How can a nanobody grip a surface where charged side chains, hydrophobic patches and exposed backbone lie side by side? Covering the hydrophobic parts pays, but each polar group that loses its water needs a new partner. That is the problem posed by these helices and loops of an XRE family transcriptional regulator from Cyanophyceae.

The target sequence: MSLKTKRLIDNNPQTNEYRIDALSEKPLEPLEYCQRWLEMSPDERGYRKACIAALAEATGLSERTIGNWGQNFERRPNYVVHILRMADMLNQIRKIVLPPDYPQK

The starting nanobody: QVQLVESGGGLVQPGGSLRLSCAASGRNLKTSRINWVRQPPGKGLEWVSGIDGEINIATYADSVEGRFTIIRDNDKKMVYLQMTSLKTEDTAVYYCARTGGLSNRLSYEGQGTQVTVSS

The two are predicted to dock like this:
């Protein structure tokens, strides 16, 4: 807890608030999760296959199971959208706490 | 997908201040963490600071904490690095870089901006 970020947050309105509690907790649909985290256009060939792989990684469910959720994953079990929100939050947290990988070409 | 262009470098004396700018554009900015990394003369890249788009948490390398402030303005699609109490060891080319998507890899496309701190 020794972060320098404990400045006076209520020193409105110059507003450099730290917003750890701003992480969204609302449900996240499979297509939205994929749109947020895949670096592919939805128009690219292989997009659905990449979505299934990313959703399997996020949920721990098999690709076969996820593939059975319909073309837009609309038949997903209700609990999935909560798992995907949690995975989304973890993805964001990992970017904060883990050092980045150097370099890229 | 994301384009980042740095500016604002220059020559300053020790103890001085300087503000770097990074103009960002492209897809997936909201889930992108924007970072400043620097390359001192004859050395490899060193991470300096980063800030997220949605939760707006800033983190800093120990060597700059308390002296540098990263600021993100999502409306203007700008990220800034306000540097104060500059030291000669802060001399480097500074790059604005992104970590986004499901990997933790840094990517940057700019030429960087030179900061030189010398008496």
């Amino acid at each position: 807890m020794s972060l320098k970020t404990k400045r006076l947050i209520d020193n409105n309105p110059q507003t450099n608030e730290y917003r750890i509690d701003a992480l969204s907790e609302k449900p996240l649909e499979p297509l939205e999760y994929c749109q947020r985290w895949l670096e592919m256009s939805p128009d690219e060939r292989g997009y659905r296959k990449a979505c299934i792989a990313a959703l399997a990684e996020a949920t721990g469910l098999s690709e076969r199971t996820i593939g059975n959720w319909g073309q837009n994953f609309e038949r997903r079990p209700n609990y999935v959208v909560h798992i995907l929100r949690m995975a989304d939050m973890l993805n964001q947290i990992r970017k904060i706490v883990l050092p980045p990988d150097y370099p890229q070409k | 997908q994301v384009q980042l262009v740095e500016s604002g470098g220059g020559l300053v004396q020790p103890g001085g201040s300087l503000r770097l700018s990074c103009a960002a554009s492209g897809r997936n900015l909201k889930t992108s963490r924007i970072n400043w990394v620097r390359q001192p003369p004859g050395k490899g890249l060193e991470w300096v600071s980063g800030i997220d788009g949605e939760i707006n948490i800033a983190t800093y390398a120990d060597s700059v904490e308390g002296r540098f402030t990263i600021i993100r303005d999502n409306d203007k699609k700008m990220v800034y690095l306000q540097m104060t109490s500059l030291k000669t060891e802060d001399t480097a080319v500074y790059y604005c870089a992104r970590t986004g998507g499901l990997s933790n890899r840094l990517s940057y496309e700019g030429q960087g901006t030179q900061v030189t701190v010398s008496s």

All structures and binding effects here are computed, not measured. Residues are numbered sequentially along each chain, without an antibody numbering scheme. Each round makes a change to the working design, the best nanobody so far.

Binder R105 only grazes target D101 and Q104. Does R105H bind less well than the starting design?

No, it is predicted to bind about as well, so R105 stays. The histidine rests against target D101 and hydrogen-bonds to it, while binder I57 leaves target I20. The gain and loss may cancel.

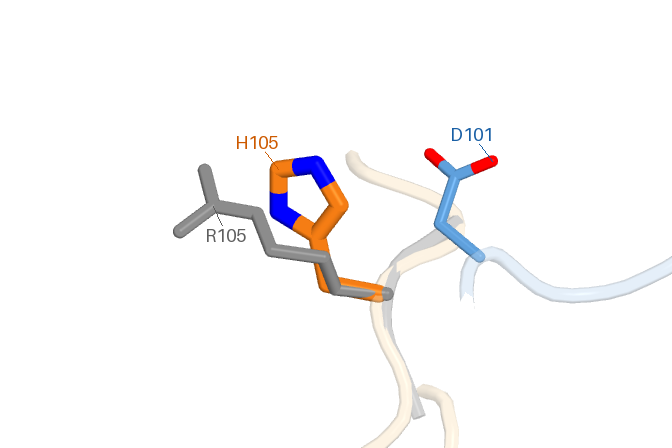
R105H beside target D101, with the old side chain in gray, the new one in orange and the target in blue. Each close-up shows one of several predicted models, with close polar atoms joined by dashes; some don't hold up in repeat predictions, and the text doesn't count them.

Binder R27 brushes target M40, S41 and P42. Does R27T bind more tightly or more loosely?

Neither: predicted binding is about level, and R27 remains. The nanobody shifts, and threonine finds no lasting partner, which suggests that the arginine's light contacts contribute little.

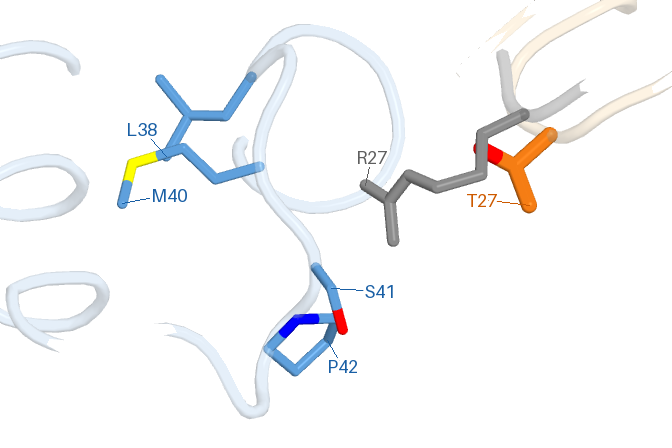
R27T near target L38, M40, S41 and P42.

Binder G53 has no stable contact with the target. What is the call on G53I: keep, cut or indifferent?

Keep; predicted binding improves, and I53 enters the working design. Isoleucine makes no stable target contact either, but the nanobody repositions. The backbone of binder T31 gains a hydrogen bond to target K95, while that of binder G101 loses its own. Binder E54 gives up a hydrogen bond to target Q92 but escapes the like charge of target D88. Replacing flexible glycine with a branched residue may help indirectly, by reshaping the loop.

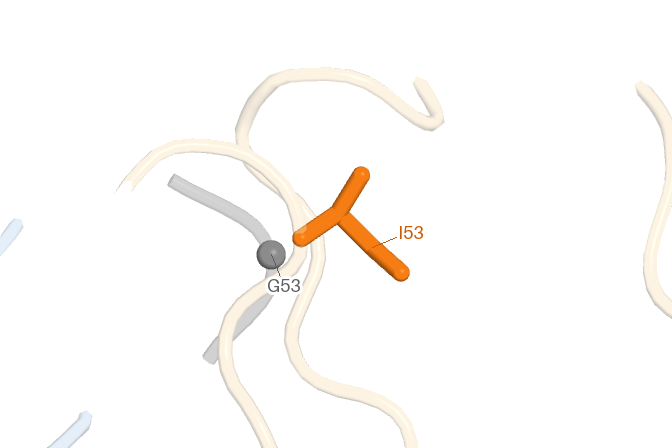
G53I, with no target residue close enough to draw.

Binder T31 lies against target R36 and W37 and hydrogen-bonds to the R36 backbone and, through its own backbone, to target K95. Does T31S lose or gain affinity?

It loses predicted affinity, so T31 stays. Serine preserves the hydrogen bonds but not the packing, which points to threonine's methyl group as the useful difference.

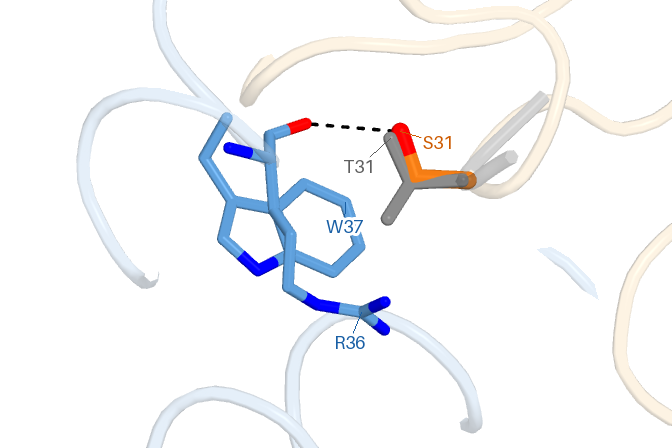
T31S beside target R36 and W37.

Binder N104 hydrogen-bonds to the backbone of target P99 and pairs backbone to backbone with target D101. Does N104K bind less well than the working design?

Yes, less well in the prediction, and it is dropped. Lysine keeps the backbone pairing and leans on target P100, but the P99 bond disappears. Binder W47 also loses its hydrogen bond to target Y102, and binder L106 lets go of target D101 and Y102. The short amide probably keeps this whole stretch aligned.

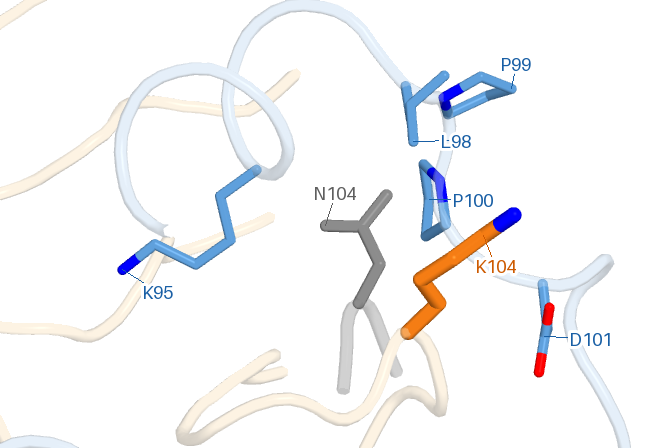
N104K with target K95, L98, P99, P100 and D101.

Binder I51 has no regular partner on the target. Does I51L tighten or loosen binding?

Neither, as modelled, so I51 is retained. Leucine finds no partner either. Binder T31 and I57 lose their packing on target W37 and I96 respectively, and the contacts do not explain why this costs so little.

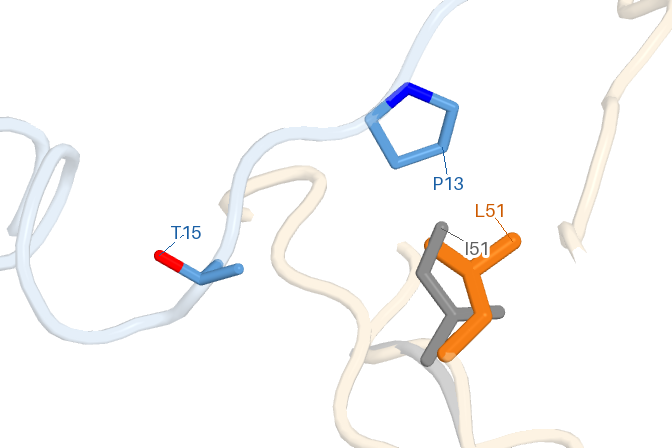
I51L with target P13 and T15.

Binder G101 hydrogen-bonds through its backbone to target E39. Is G101W one to keep, one to cut, or a matter of indifference?

Cut; predicted binding is far worse. No reliable bound arrangement emerges, so there are no new contacts to interpret. The indole may not fit, or the loop may need a backbone shape that glycine adopts more easily.

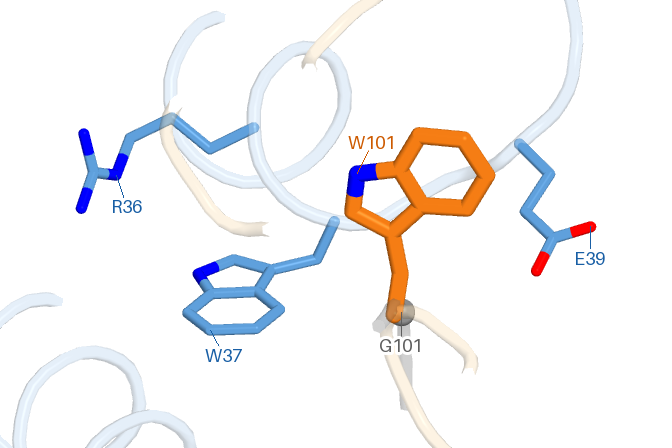
G101W with target R36, W37 and E39.

Binder K30 sits near another positive charge, target R36. Is affinity lost or gained with K30L?

The computation shows neither gain nor loss, and K30 stays. Leucine removes the clash of charges and meets target Y18, while binder E54 regains its hydrogen bond to target Q92. These attractive features bring no clear benefit, perhaps because water already screens the flexible lysine.

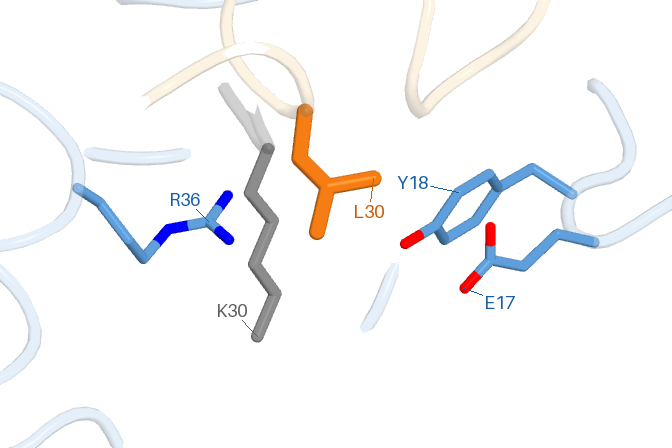
K30L near target E17, Y18 and R36.

Binder E54 forms a salt bridge with target R36. Does E54Y bind less well?

Yes, it is predicted to, so E54 remains. Tyrosine merely skims target A22. Backbone hydrogen bonds rearrange, with binder G101 replacing T31 at target K95 and binder L102 pairing with target W37, but these apparently cannot make up for the lost charge pair.

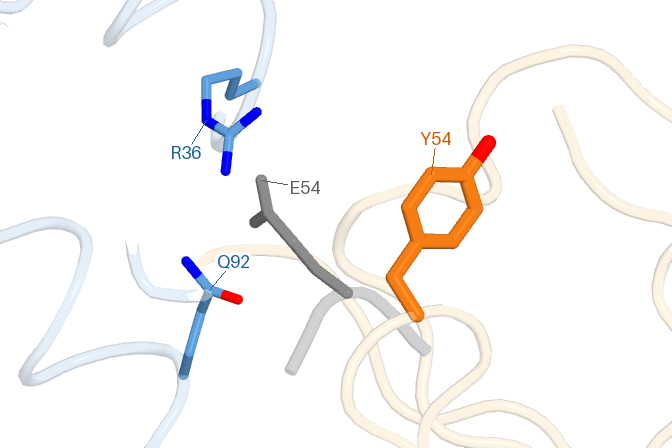
E54Y with target R36 and Q92.

Binder D52 rests against target I96. Does D52M hold the target more tightly or more loosely?

More tightly, by prediction, and M52 joins I53 in the working design. Methionine stretches across target Q92, K95 and I96. The backbones of binder T99, G101 and S103 gain hydrogen bonds to target K95, although binder T31 loses its own, and binder R33 and I55 shed some packing. A flexible, nonpolar side chain probably suits this helix better than a carboxylate, which is costly to dehydrate against isoleucine.

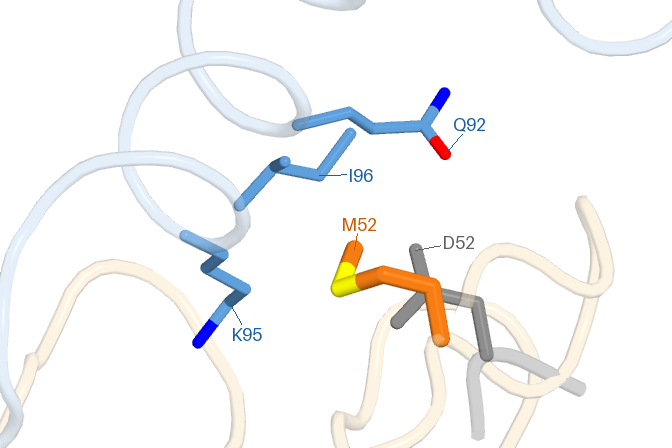
D52M beside target Q92, K95 and I96.

Binder Y108 lies against target P103. Keep, cut or indifferent for Y108E?

Keep; computed binding improves, and E108 is carried forward. Glutamate has no persistent target contact, but the nanobody resettles. Binder L29 meets target E39, and binder R33 presses against target K95 and hydrogen-bonds to the backbone of target L98. Binder R27 leaves target S41, and binder S103 loses its bond to target K95. The benefit seems to come from the new placement.

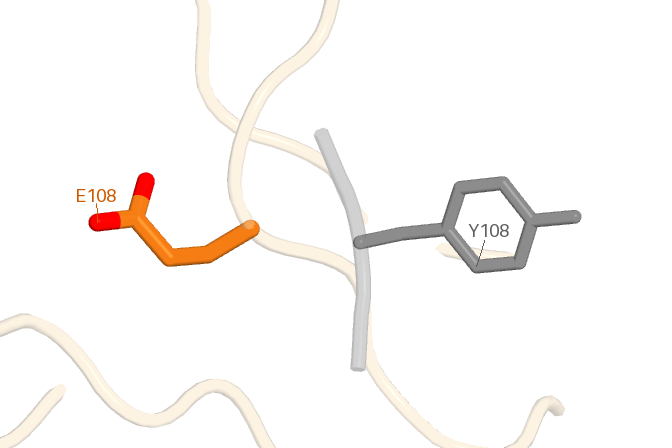
Y108E, with the old binder laid onto the new pose and no target residue near enough to draw.

In this updated working design, binder T31 still touches target R36 and W37 and hydrogen-bonds to the R36 backbone. Does T31S lose or gain affinity here?

It again loses predicted affinity and is set aside. Serine keeps the hydrogen bond and, this time, the W37 contact, but binder L29 leaves target E39. Packing on target R36 is lost in both serine rounds, making it the likeliest shared cause.

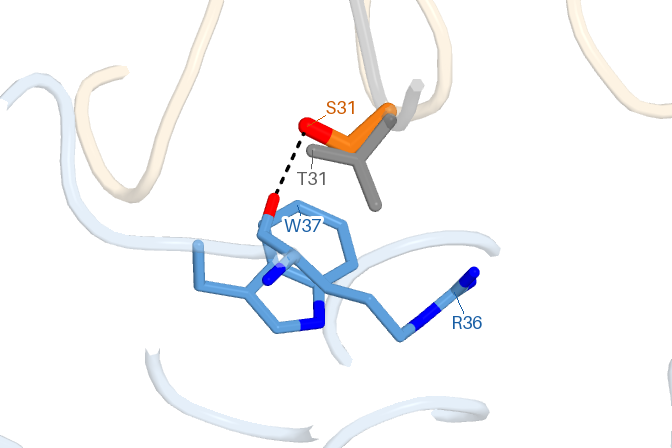
T31S in the updated design, with target R36 and W37.

Binder R98 makes a salt bridge with target E39. Does R98E bind less well than the working design?

Yes, modelled binding weakens, and R98 stays. Glutamate finds no steady partner, and the nanobody moves. Binder G101 loses its bond to target E39 and binder W47 leaves target P99, though binder L102 gains a backbone bond to target W37. Turning attraction to E39 into repulsion is the probable cause.

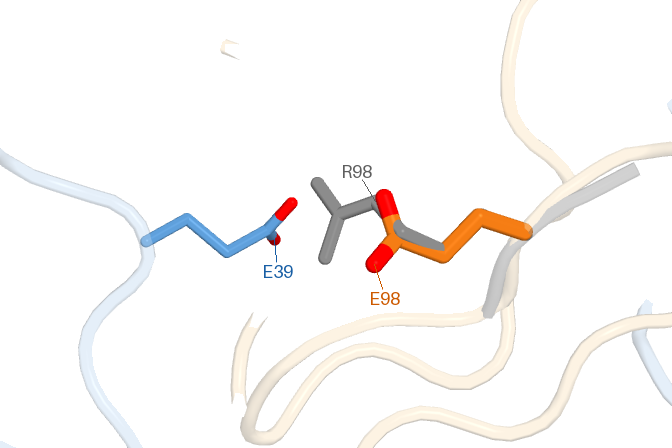
R98E near target E39.

Binder L102 nestles against target W37 and N91. Is binding tighter or looser with L102Q?

Neither; it is expected to be about the same, and L102 remains. Glutamine preserves the packing and adds a hydrogen bond to target N91, which may only repay the cost of taking the amide out of water.

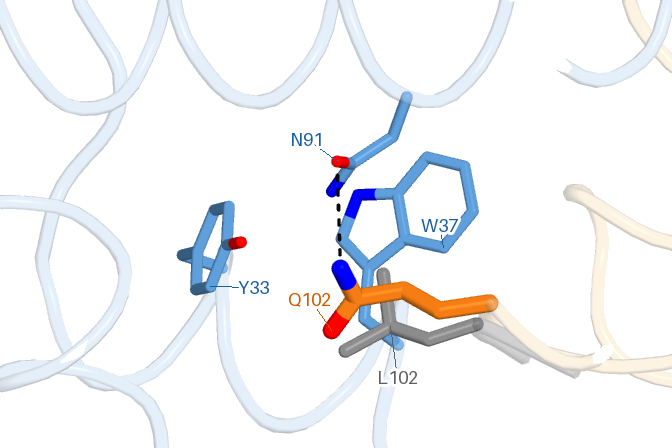
L102Q with target Y33, W37 and N91.

Binder N35 just reaches target P100. What is the call on N35L: keep, cut or indifferent?

Cut; predicted binding worsens. Leucine makes fuller contact with target P100, but the nanobody shifts. Binder W47, I55 and L106 lose their packing on target P99, A22 and P100 respectively, although binder E54 gains a hydrogen bond to target Q92. The bulkier side chain may act as a wedge.

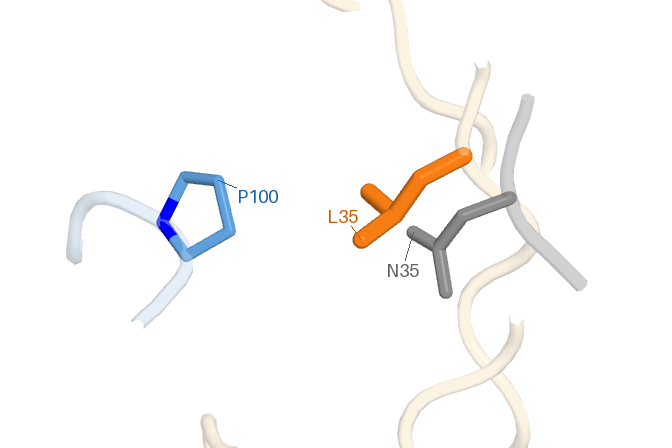
N35L beside target P100.

With binder N35 still lightly touching target P100, does N35R lose or gain affinity?

It loses a great deal of predicted affinity, so N35 stays. Arginine also presses on target P100 and displaces the nanobody. Binder W47 and I55 lose the same contacts as with leucine, and binder L45 leaves target Y102, while binder E54 and I55 pick up target Q92. Crowding could explain both substitutions, with arginine's length and charge adding to the penalty.

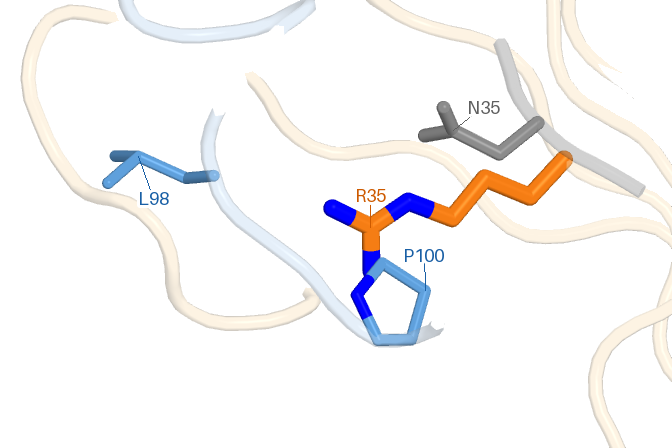
N35R with target L98 and P100.

The best design overall is G53I+D52M+Y108E, predicted to bind far better than the start, with a confidently modelled interface.

Its sequence: QVQLVESGGGLVQPGGSLRLSCAASGRNLKTSRINWVRQPPGKGLEWVSGIMIEINIATYADSVEGRFTIIRDNDKKMVYLQMTSLKTEDTAVYYCARTGGLSNRLSEEGQGTQVTVSS

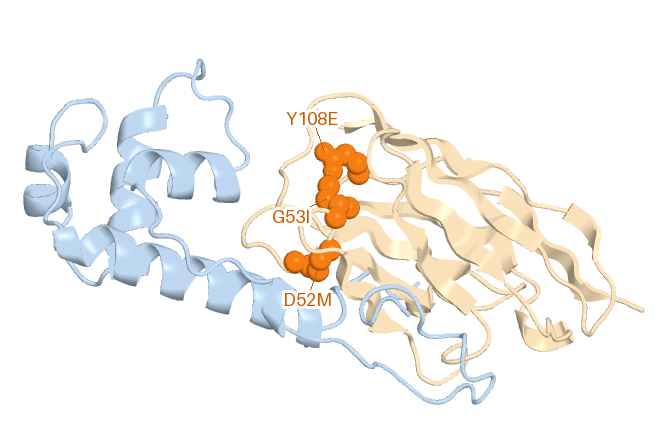
The whole final complex, with the target pale blue, the binder pale orange and the side chains that differ from the start as orange spheres.

What, then, does this target want? The predictions favor complementary charges, with binder E54 facing target R36 and binder R98 facing target E39. They favor threonine at binder position 31, for packing as well as hydrogen bonding at target R36, and methionine over aspartate at position 52, against target Q92 and K95. Along the target loop from P99 to Y102, binder N104 supplies hydrogen bonds, while binder L45, W47 and L106, none of them varied, supply hydrophobic contact. Binder I53 and E108 appear to help indirectly, and position 102 accepts leucine or glutamine.

The predictions argue against breaking either salt bridge, trimming binder T31 to serine, or putting larger residues at binder N35, G101 and N104. An added contact alone is no guarantee of better predicted binding, so each change is best judged by what happens across the whole interface.